Researcher: The target is the Arm DNA-binding domain-containing protein from Mucilaginibacter: MKTSQSFGVHFSIKKGREKEDGKTKVYASVTVNKEKVIIALPHFVNAESWDKGRGCVKVRLPEAKESNTYLEQVRFTITTY

The starting nanobody, numbered sequentially along its chain, is: QVQLQESGGGLVQAGGSLRLSCAVSGSDYRIINEDWYRQAPGKQRELVASLVSSGPTDYADSVKGRFTITRDNAKNTVYLQMNSLKPEDTAVYYCHADAQPRRPPGDMEDYWGQGTQVTVSS

Structure prediction before any mutation:
């Protein structure tokens, strides 16, 4: 639910930043009235499991349920405040 | 712009300790996270420790339990405390930050220090 302001939330990773186990940090890009704020999340995902177009872990993978649930909770929290 | 300057490297015996410092300066940027990387001769640069601006930390498995990343906000300085050093920790250590310009807001940008040499002898 949005207020009278326009905003969106998109999740991304940066390739080439992987730890030895292949995991990398997730960033949230929050846009409010055409201004973008980028936040690093305390959340790491397997870079090879990431769906860039959807901004989430590929939904067919076993790890997707837990990670994508967390990301949607983050999105919900940001968009309700 | 953000500038990063490392210090505290040197020669140390195996089992010893060092503390690296990274002075962070600049204006009109918001720091998103800060990291330490290292690069040993003949190897690719690797992430050693990461500190998200909200506080959580993460470490490479090879240093977990021995290295600690911290930040002193009053001094605008990031530290890497390195304990129980091993010869395989020998590398150039780089401070890194992700930062976003404030005015106007833009995309995240990478900033790197010049590096400081750590040599661990047996």

Modeller: Every structure and outcome here comes from computer prediction, not from measurement.

Researcher: How does the starting nanobody fare with p.Ile32Pro and p.Asn33Pro in CDR1, plus p.Asp98Ser in CDR3?

Modeller: Binder Ile32 rests against target Tyr27, Ile38, Ile39 and Ala40, and Asn33 against target Lys25 and Ala40. Asp98 forms a salt bridge with target Arg17 and a hydrogen bond with Tyr27. Predicted affinity is much lower, with no reliable binding arrangement. Adjacent prolines may distort CDR1, while serine lacks the charge that suits Arg17.

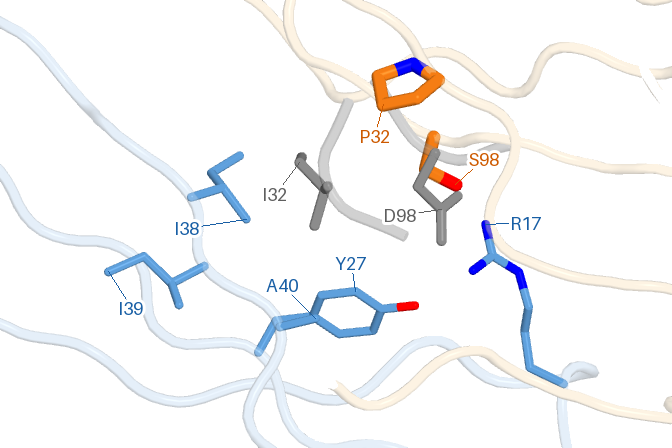
Changes p.Ile32Pro and p.Asp98Ser, overlaid on the earlier pose near target Arg17, Tyr27 and Ile38 to Ala40, with old side chains gray, new ones orange and target residues blue. These views use one predicted model apiece and draw its polar contacts as dashes; the discussion ignores those that don't recur across predictions.

Researcher: What about p.Tyr59Ile in CDR2, with p.Met108Ile and p.Asp110Asn in CDR3?

Modeller: Tyr59 grazes target Lys19, Met108 lies against target Tyr27 and Ile38, and Asp110 pairs with target Arg17. This mutant is expected to reduce affinity sharply, and its placement is uncertain. Losing the charge or methionine's flexible reach could be responsible.

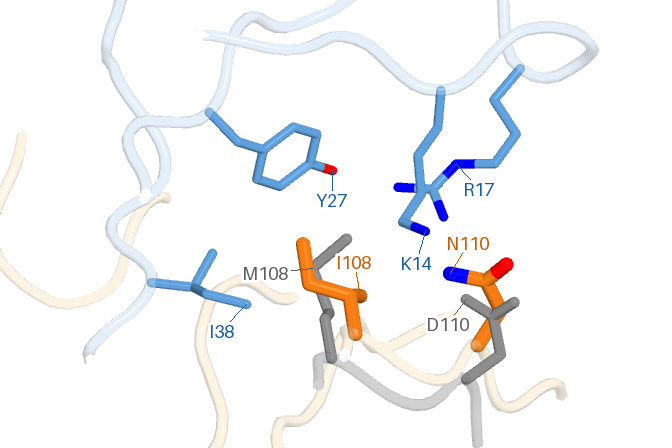
Changes p.Met108Ile and p.Asp110Asn near target Lys14, Arg17, Tyr27 and Ile38.

Researcher: And p.Arg30Asn and p.Asp35Glu in CDR1, with p.Asp98Gln?

Modeller: Arg30 hydrogen-bonds to the backbone of target Ile38, Asp35 forms a salt bridge with target Lys25, and Asp98 holds Arg17 and Tyr27. Predicted affinity is far lower, and no dependable complex emerges. Altered reach or charge may upset these polar contacts, though no single change can be blamed.

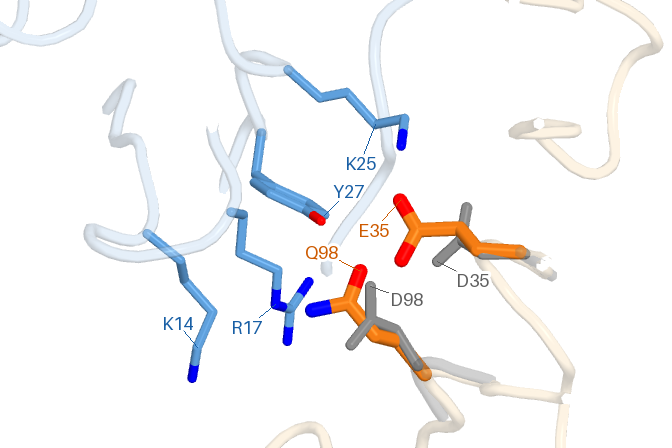
Changes p.Asp98Gln and p.Asp35Glu, overlaid on the earlier pose near target Lys14, Arg17, Lys25 and Tyr27.

Researcher: Suppose we combine p.Ser50Thr in CDR2 with p.Tyr59Trp and p.Asp110Asn.

Modeller: Ser50 hydrogen-bonds to target Lys25, Tyr59 brushes Lys19, and Asp110 pairs with Arg17. The combination is expected to reduce affinity greatly, leaving no trustworthy pose. Neutralizing Asp110 is a recurring suspect, but extra bulk beside Lys25 might also matter.

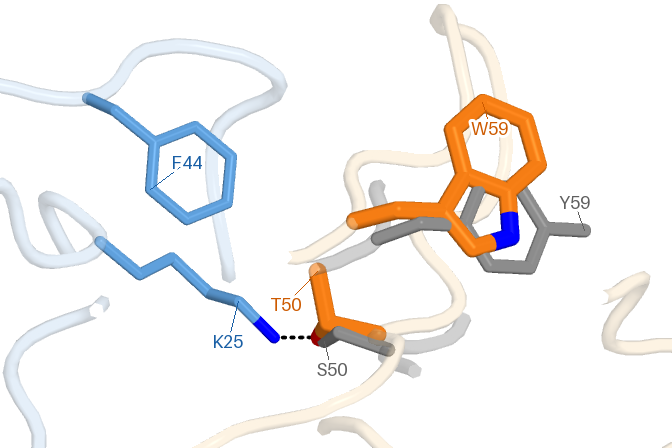
Changes p.Ser50Thr and p.Tyr59Trp near target Lys25 and Phe44.

Researcher: How do p.Ile32Leu, p.Asp98Glu and CDR3's p.Pro105Gly do?

Modeller: Ile32 covers target Tyr27 and Ile38 to Ala40, Asp98 engages Arg17 and Tyr27, and Pro105 skims target Glu35. Predicted affinity is lower. Glu98 keeps aspartate's partners and Gly105 grazes target Lys34, but Leu32 retains only Ile38, which binder Met108 no longer touches. Thinner hydrophobic packing is a plausible cause.

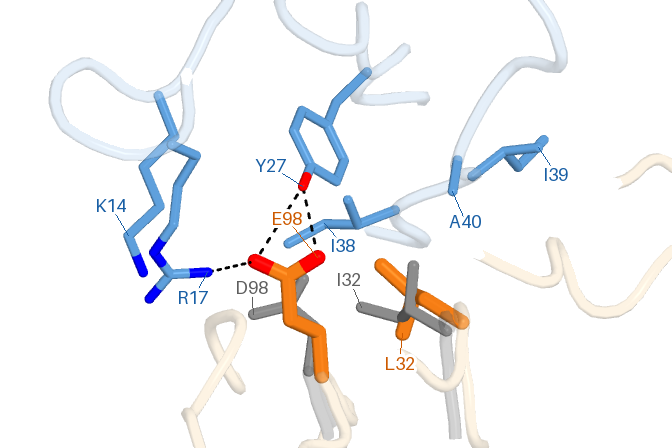
Changes p.Ile32Leu and p.Asp98Glu near target Lys14, Arg17, Tyr27 and Ile38 to Ala40.

Researcher: Take p.Ile32Thr with the CDR2 changes p.Val52Ile and p.Tyr59Arg.

Modeller: Ile32 sits on that same patch, Val52 meets target Lys25 and Ala40, and Tyr59 hardly reaches Lys19. Together they are expected to reduce affinity. Ile52 adds target Pro42 and Arg59 remains peripheral, while Thr32 loses Tyr27 and Ile38. Threonine may be too small and polar for that surface.

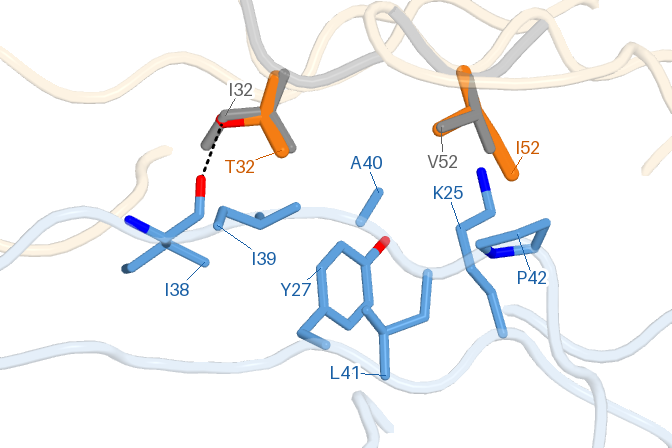
Changes p.Ile32Thr and p.Val52Ile near target Lys25, Tyr27 and Ile38 to Pro42.

Researcher: What does p.Asn33Leu do alone?

Modeller: Asn33 lies against target Lys25 and Ala40. With leucine, predicted affinity is lower. Leu33 adds contact with Tyr27, but Lys25 loses its bonds to binder Asp35 and Ser50, and binder Asp58 stops packing against Lys19. A nonpolar neighbour seems to disturb the polar network around Lys25.

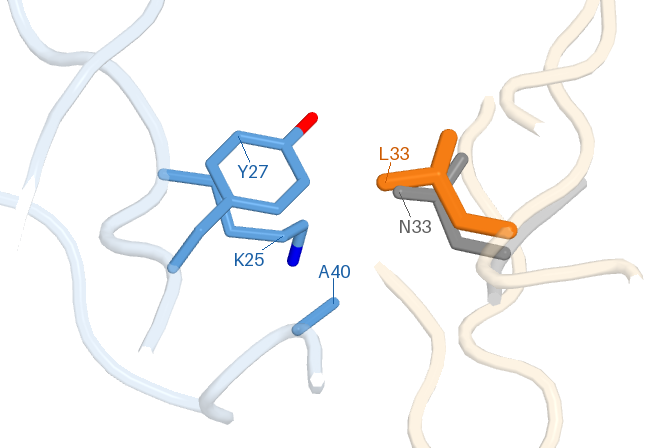
Change p.Asn33Leu near target Lys25, Tyr27 and Ala40.

Researcher: And p.Ser50Arg and p.Val52Ile, with p.Asp107Ser in CDR3?

Modeller: Ser50 bonds to target Lys25, Val52 touches Lys25 and Ala40, and Asp107 forms a salt bridge with target Lys36. Much lower affinity is predicted, without a credible docked structure. Arginine could crowd and repel Lys25, and serine removes the countercharge for Lys36.

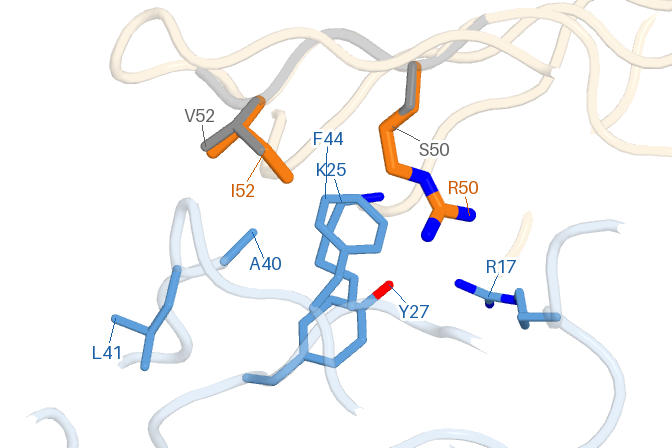
Changes p.Val52Ile and p.Ser50Arg, overlaid on the earlier pose near target Arg17, Lys25, Tyr27, Ala40, Leu41 and Phe44.

Researcher: What happens with p.Asn33Trp, CDR2's p.Asp58Glu and p.Tyr59Ser?

Modeller: Asn33 adjoins target Lys25 and Ala40. Asp58 rests on target Lys19 and Phe44 and pairs with the lysine's charge, while Tyr59 only brushes Lys19. These changes are expected to reduce affinity severely, and the pose is unresolved. Tryptophan may overfill the space beside Lys25, although its effect isn't isolated.

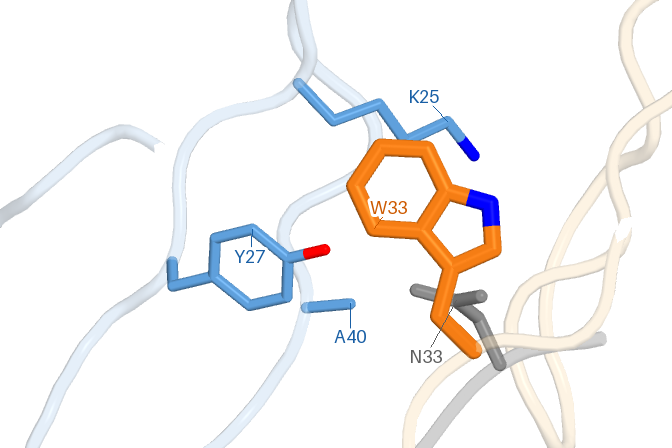
Change p.Asn33Trp near target Lys25, Tyr27 and Ala40.

Researcher: Consider p.Ile32Phe, CDR2's p.Pro56Lys and p.Asp110Ser.

Modeller: Ile32 spans target Tyr27 and Ile38 to Ala40, Pro56 leans on target Pro42, and Asp110 pairs with Arg17. Predicted affinity is far lower, with no convincing fit. The ring may be too bulky, and both other changes make the binder more positive against a lysine-rich surface.

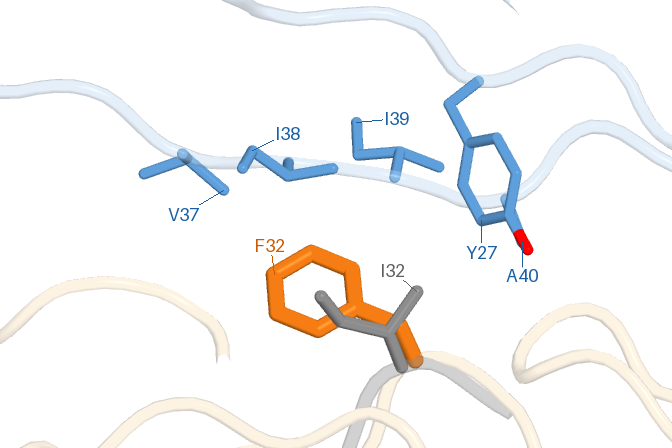
Change p.Ile32Phe, overlaid on the earlier pose near target Tyr27 and Val37 to Ala40.

Researcher: What about p.Gly106Tyr in CDR3?

Modeller: Gly106 makes no consistent contact with the target. Tyrosine is expected to enhance affinity, and this mutant replaces the starting design as the current lead. Tyr106 lies against target Glu35 and Lys36, probably using its ring to cover the nonpolar stems of their side chains.

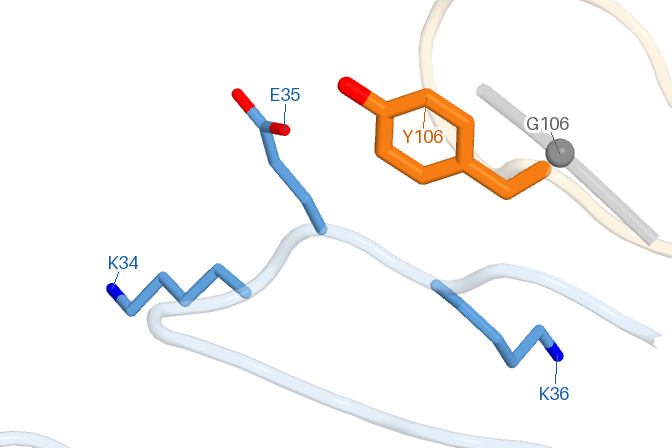
Change p.Gly106Tyr near target Lys34, Glu35 and Lys36.

Researcher: How does p.Asp58Asn do on that background?

Modeller: Asp58 touches target Lys19 and Phe44, with a salt bridge to the lysine. Predicted affinity is essentially unchanged, so the current lead stays. Asn58 hydrogen-bonds to Lys19 and keeps Phe44. In the binder's framework, Tyr37 gains contact with target Arg17, while Leu47 gains Phe44 and a backbone hydrogen bond with target Glu18. The charge at position 58 appears dispensable.

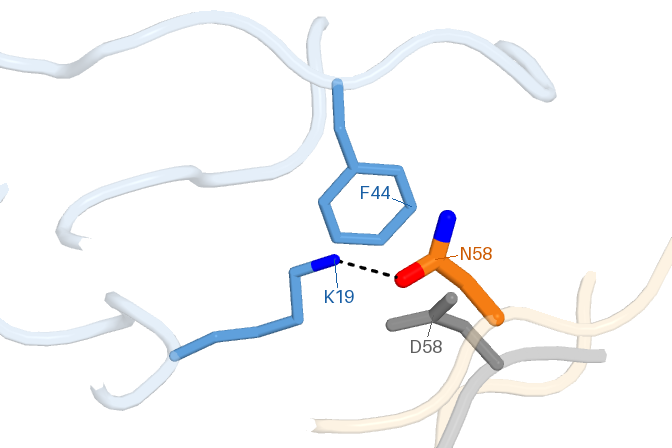
Change p.Asp58Asn near target Lys19 and Phe44.

Researcher: And p.Asp35Pro?

Modeller: Asp35 supplies the salt bridge to target Lys25. Against the current lead, predicted affinity is much lower. Pro35 has no lasting target contact. The missing charge pair likely matters, though proline could also disrupt the binder's backbone.

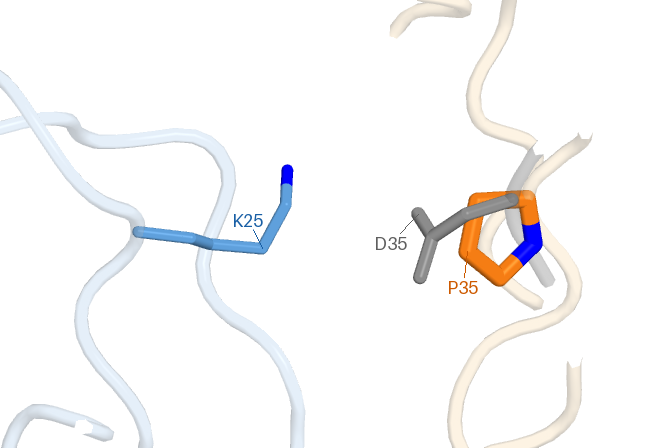
Change p.Asp35Pro near target Lys25.

Researcher: Suppose p.Asp58Asn comes with p.Pro56Tyr and CDR3's p.Pro101Ser.

Modeller: Pro56 touches target Pro42, Asp58 engages Lys19 and Phe44, and Pro101 has no regular partner. Predicted affinity is higher, so all three changes enter the current lead. Tyr56 reaches both Pro42 and Phe44, Asn58 keeps its neighbours and hydrogen-bonds to Lys19, and Ser101 stays clear of the target. Since Asn58 alone makes little difference, aromatic packing or a more flexible CDR3 may contribute.

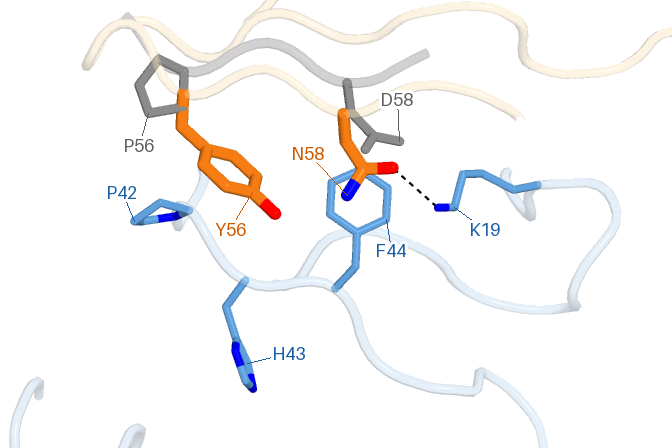
Changes p.Asp58Asn and p.Pro56Tyr near target Lys19, Pro42, His43 and Phe44.

Researcher: What do p.Val52Ile, p.Tyr56Ala and CDR3's p.Ala99Ser do from there?

Modeller: Val52 meets target Lys25 and Ala40, Tyr56 covers Pro42 and Phe44, and Ala99 has no stable contact. This set is expected to enhance affinity and becomes the current lead. Ile52 extends to target Leu41 and Pro42, Ala56 only grazes Pro42, and Ser99 makes no persistent contact. Binder Tyr37 and Asp110 gain packing against Arg17, and Leu47 bonds to Glu18's backbone.

The ring at position 56 is evidently not essential. Ile52 may fill the space better, but it also appears in mutants with lower predicted affinity, so its own contribution is uncertain.

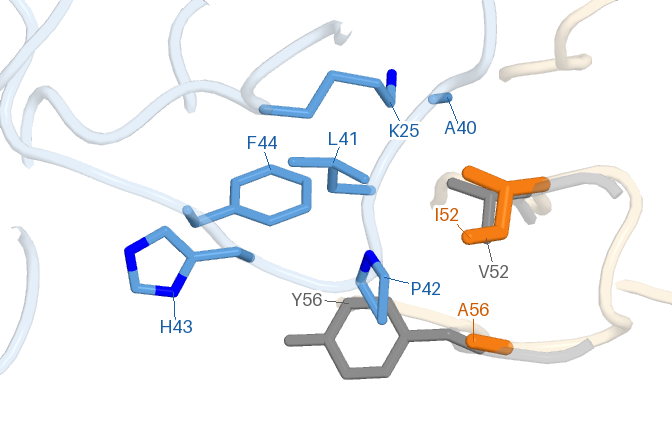
Changes p.Val52Ile and p.Tyr56Ala near target Lys25 and Ala40 to Phe44.

Researcher: What does p.Asp98Ser do by itself?

Modeller: In the current lead, Asp98 pairs with target Arg17, and both hydrogen-bonds to and rests against Tyr27. Serine is expected to reduce affinity greatly. Ser98 holds neither partner and the binder shifts, with Ile32 losing target Ile39 and Asp110 losing its packing against Arg17. The carboxylate seems to anchor the wider interface.

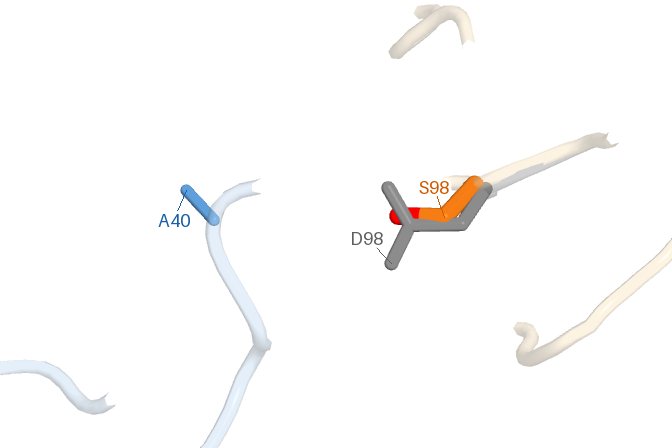
Change p.Asp98Ser near target Ala40, with the old binder overlaid on the new pose.

Researcher: And CDR1's p.Tyr29Phe, CDR2's p.Ser53Arg and p.Pro105Gly?

Modeller: Tyr29 and Ser53 have no consistent target partners, and Pro105 skims target Lys36. Predicted affinity is lower, so the current lead stands. None of the new residues makes a lasting contact. Binder Asp107 gains target Ile38, but Tyr106 leaves Glu35 and Lys36. Glycine may loosen the loop that positions this tyrosine, though the other changes could contribute.

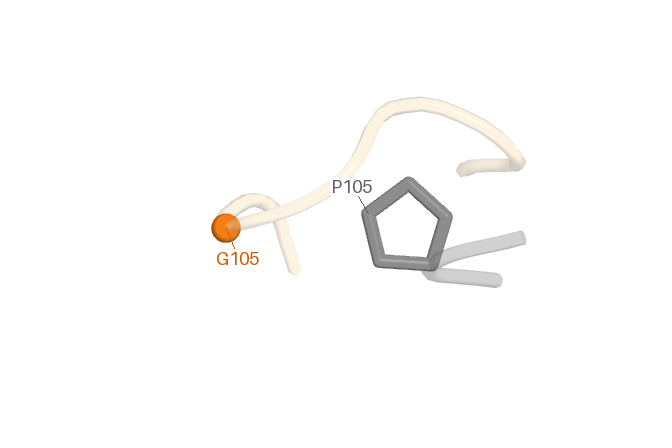
Change p.Pro105Gly, with the old binder overlaid on the new pose and no target residue near enough to draw.

Researcher: Which design comes out best overall?

Modeller: The current lead, whose modelled interface is confident and whose predicted affinity is much higher than the starting nanobody's. Its net changes are p.Val52Ile, p.Pro56Ala, p.Asp58Asn, p.Ala99Ser, p.Pro101Ser and p.Gly106Tyr.

Its sequence is: QVQLQESGGGLVQAGGSLRLSCAVSGSDYRIINEDWYRQAPGKQRELVASLISSGATNYADSVKGRFTITRDNAKNTVYLQMNSLKPEDTAVYYCHADSQSRRPPYDMEDYWGQGTQVTVSS

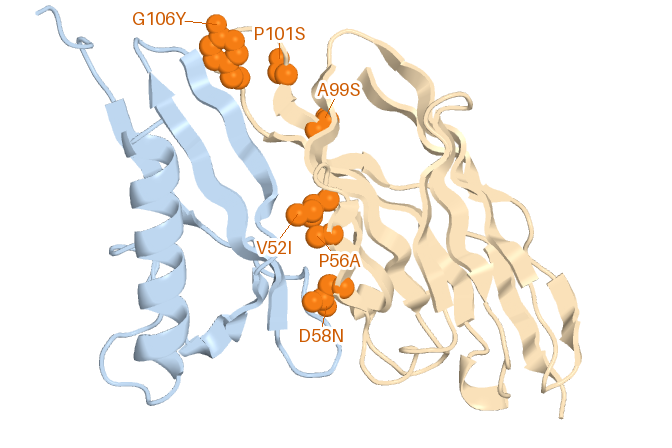
The final complex, with the target pale blue, the binder pale orange and side chains that differ from the start as orange spheres.

Researcher: What does this target want from a binder?

Modeller: The predictions favor acidic side chains facing its basic residues. Single changes support binder Asp98 at target Arg17 and Tyr27, and Asp35 at Lys25. Asp110 at Arg17 and Asp107 at Lys36 also look useful, though they change only in combinations. At target Lys19, neutral Asn58 suffices.

They also favor compact, polar Asn33 and Ser50 around target Lys25, with hydrophobic Ile32, Ile52 and Met108 covering Tyr27 and the stretch from Ile38 to Pro42. Binder Arg30 and Gln100 hydrogen-bond to the target's backbone, and aromatic Tyr106 against target Glu35 and Lys36 gives the one predicted gain traceable to a single change.

The things to avoid are removing the anchoring aspartates, placing large nonpolar groups beside Lys25 and, more tentatively, reshaping Ile32, putting prolines in CDR1 or loosening the loop that holds Tyr106.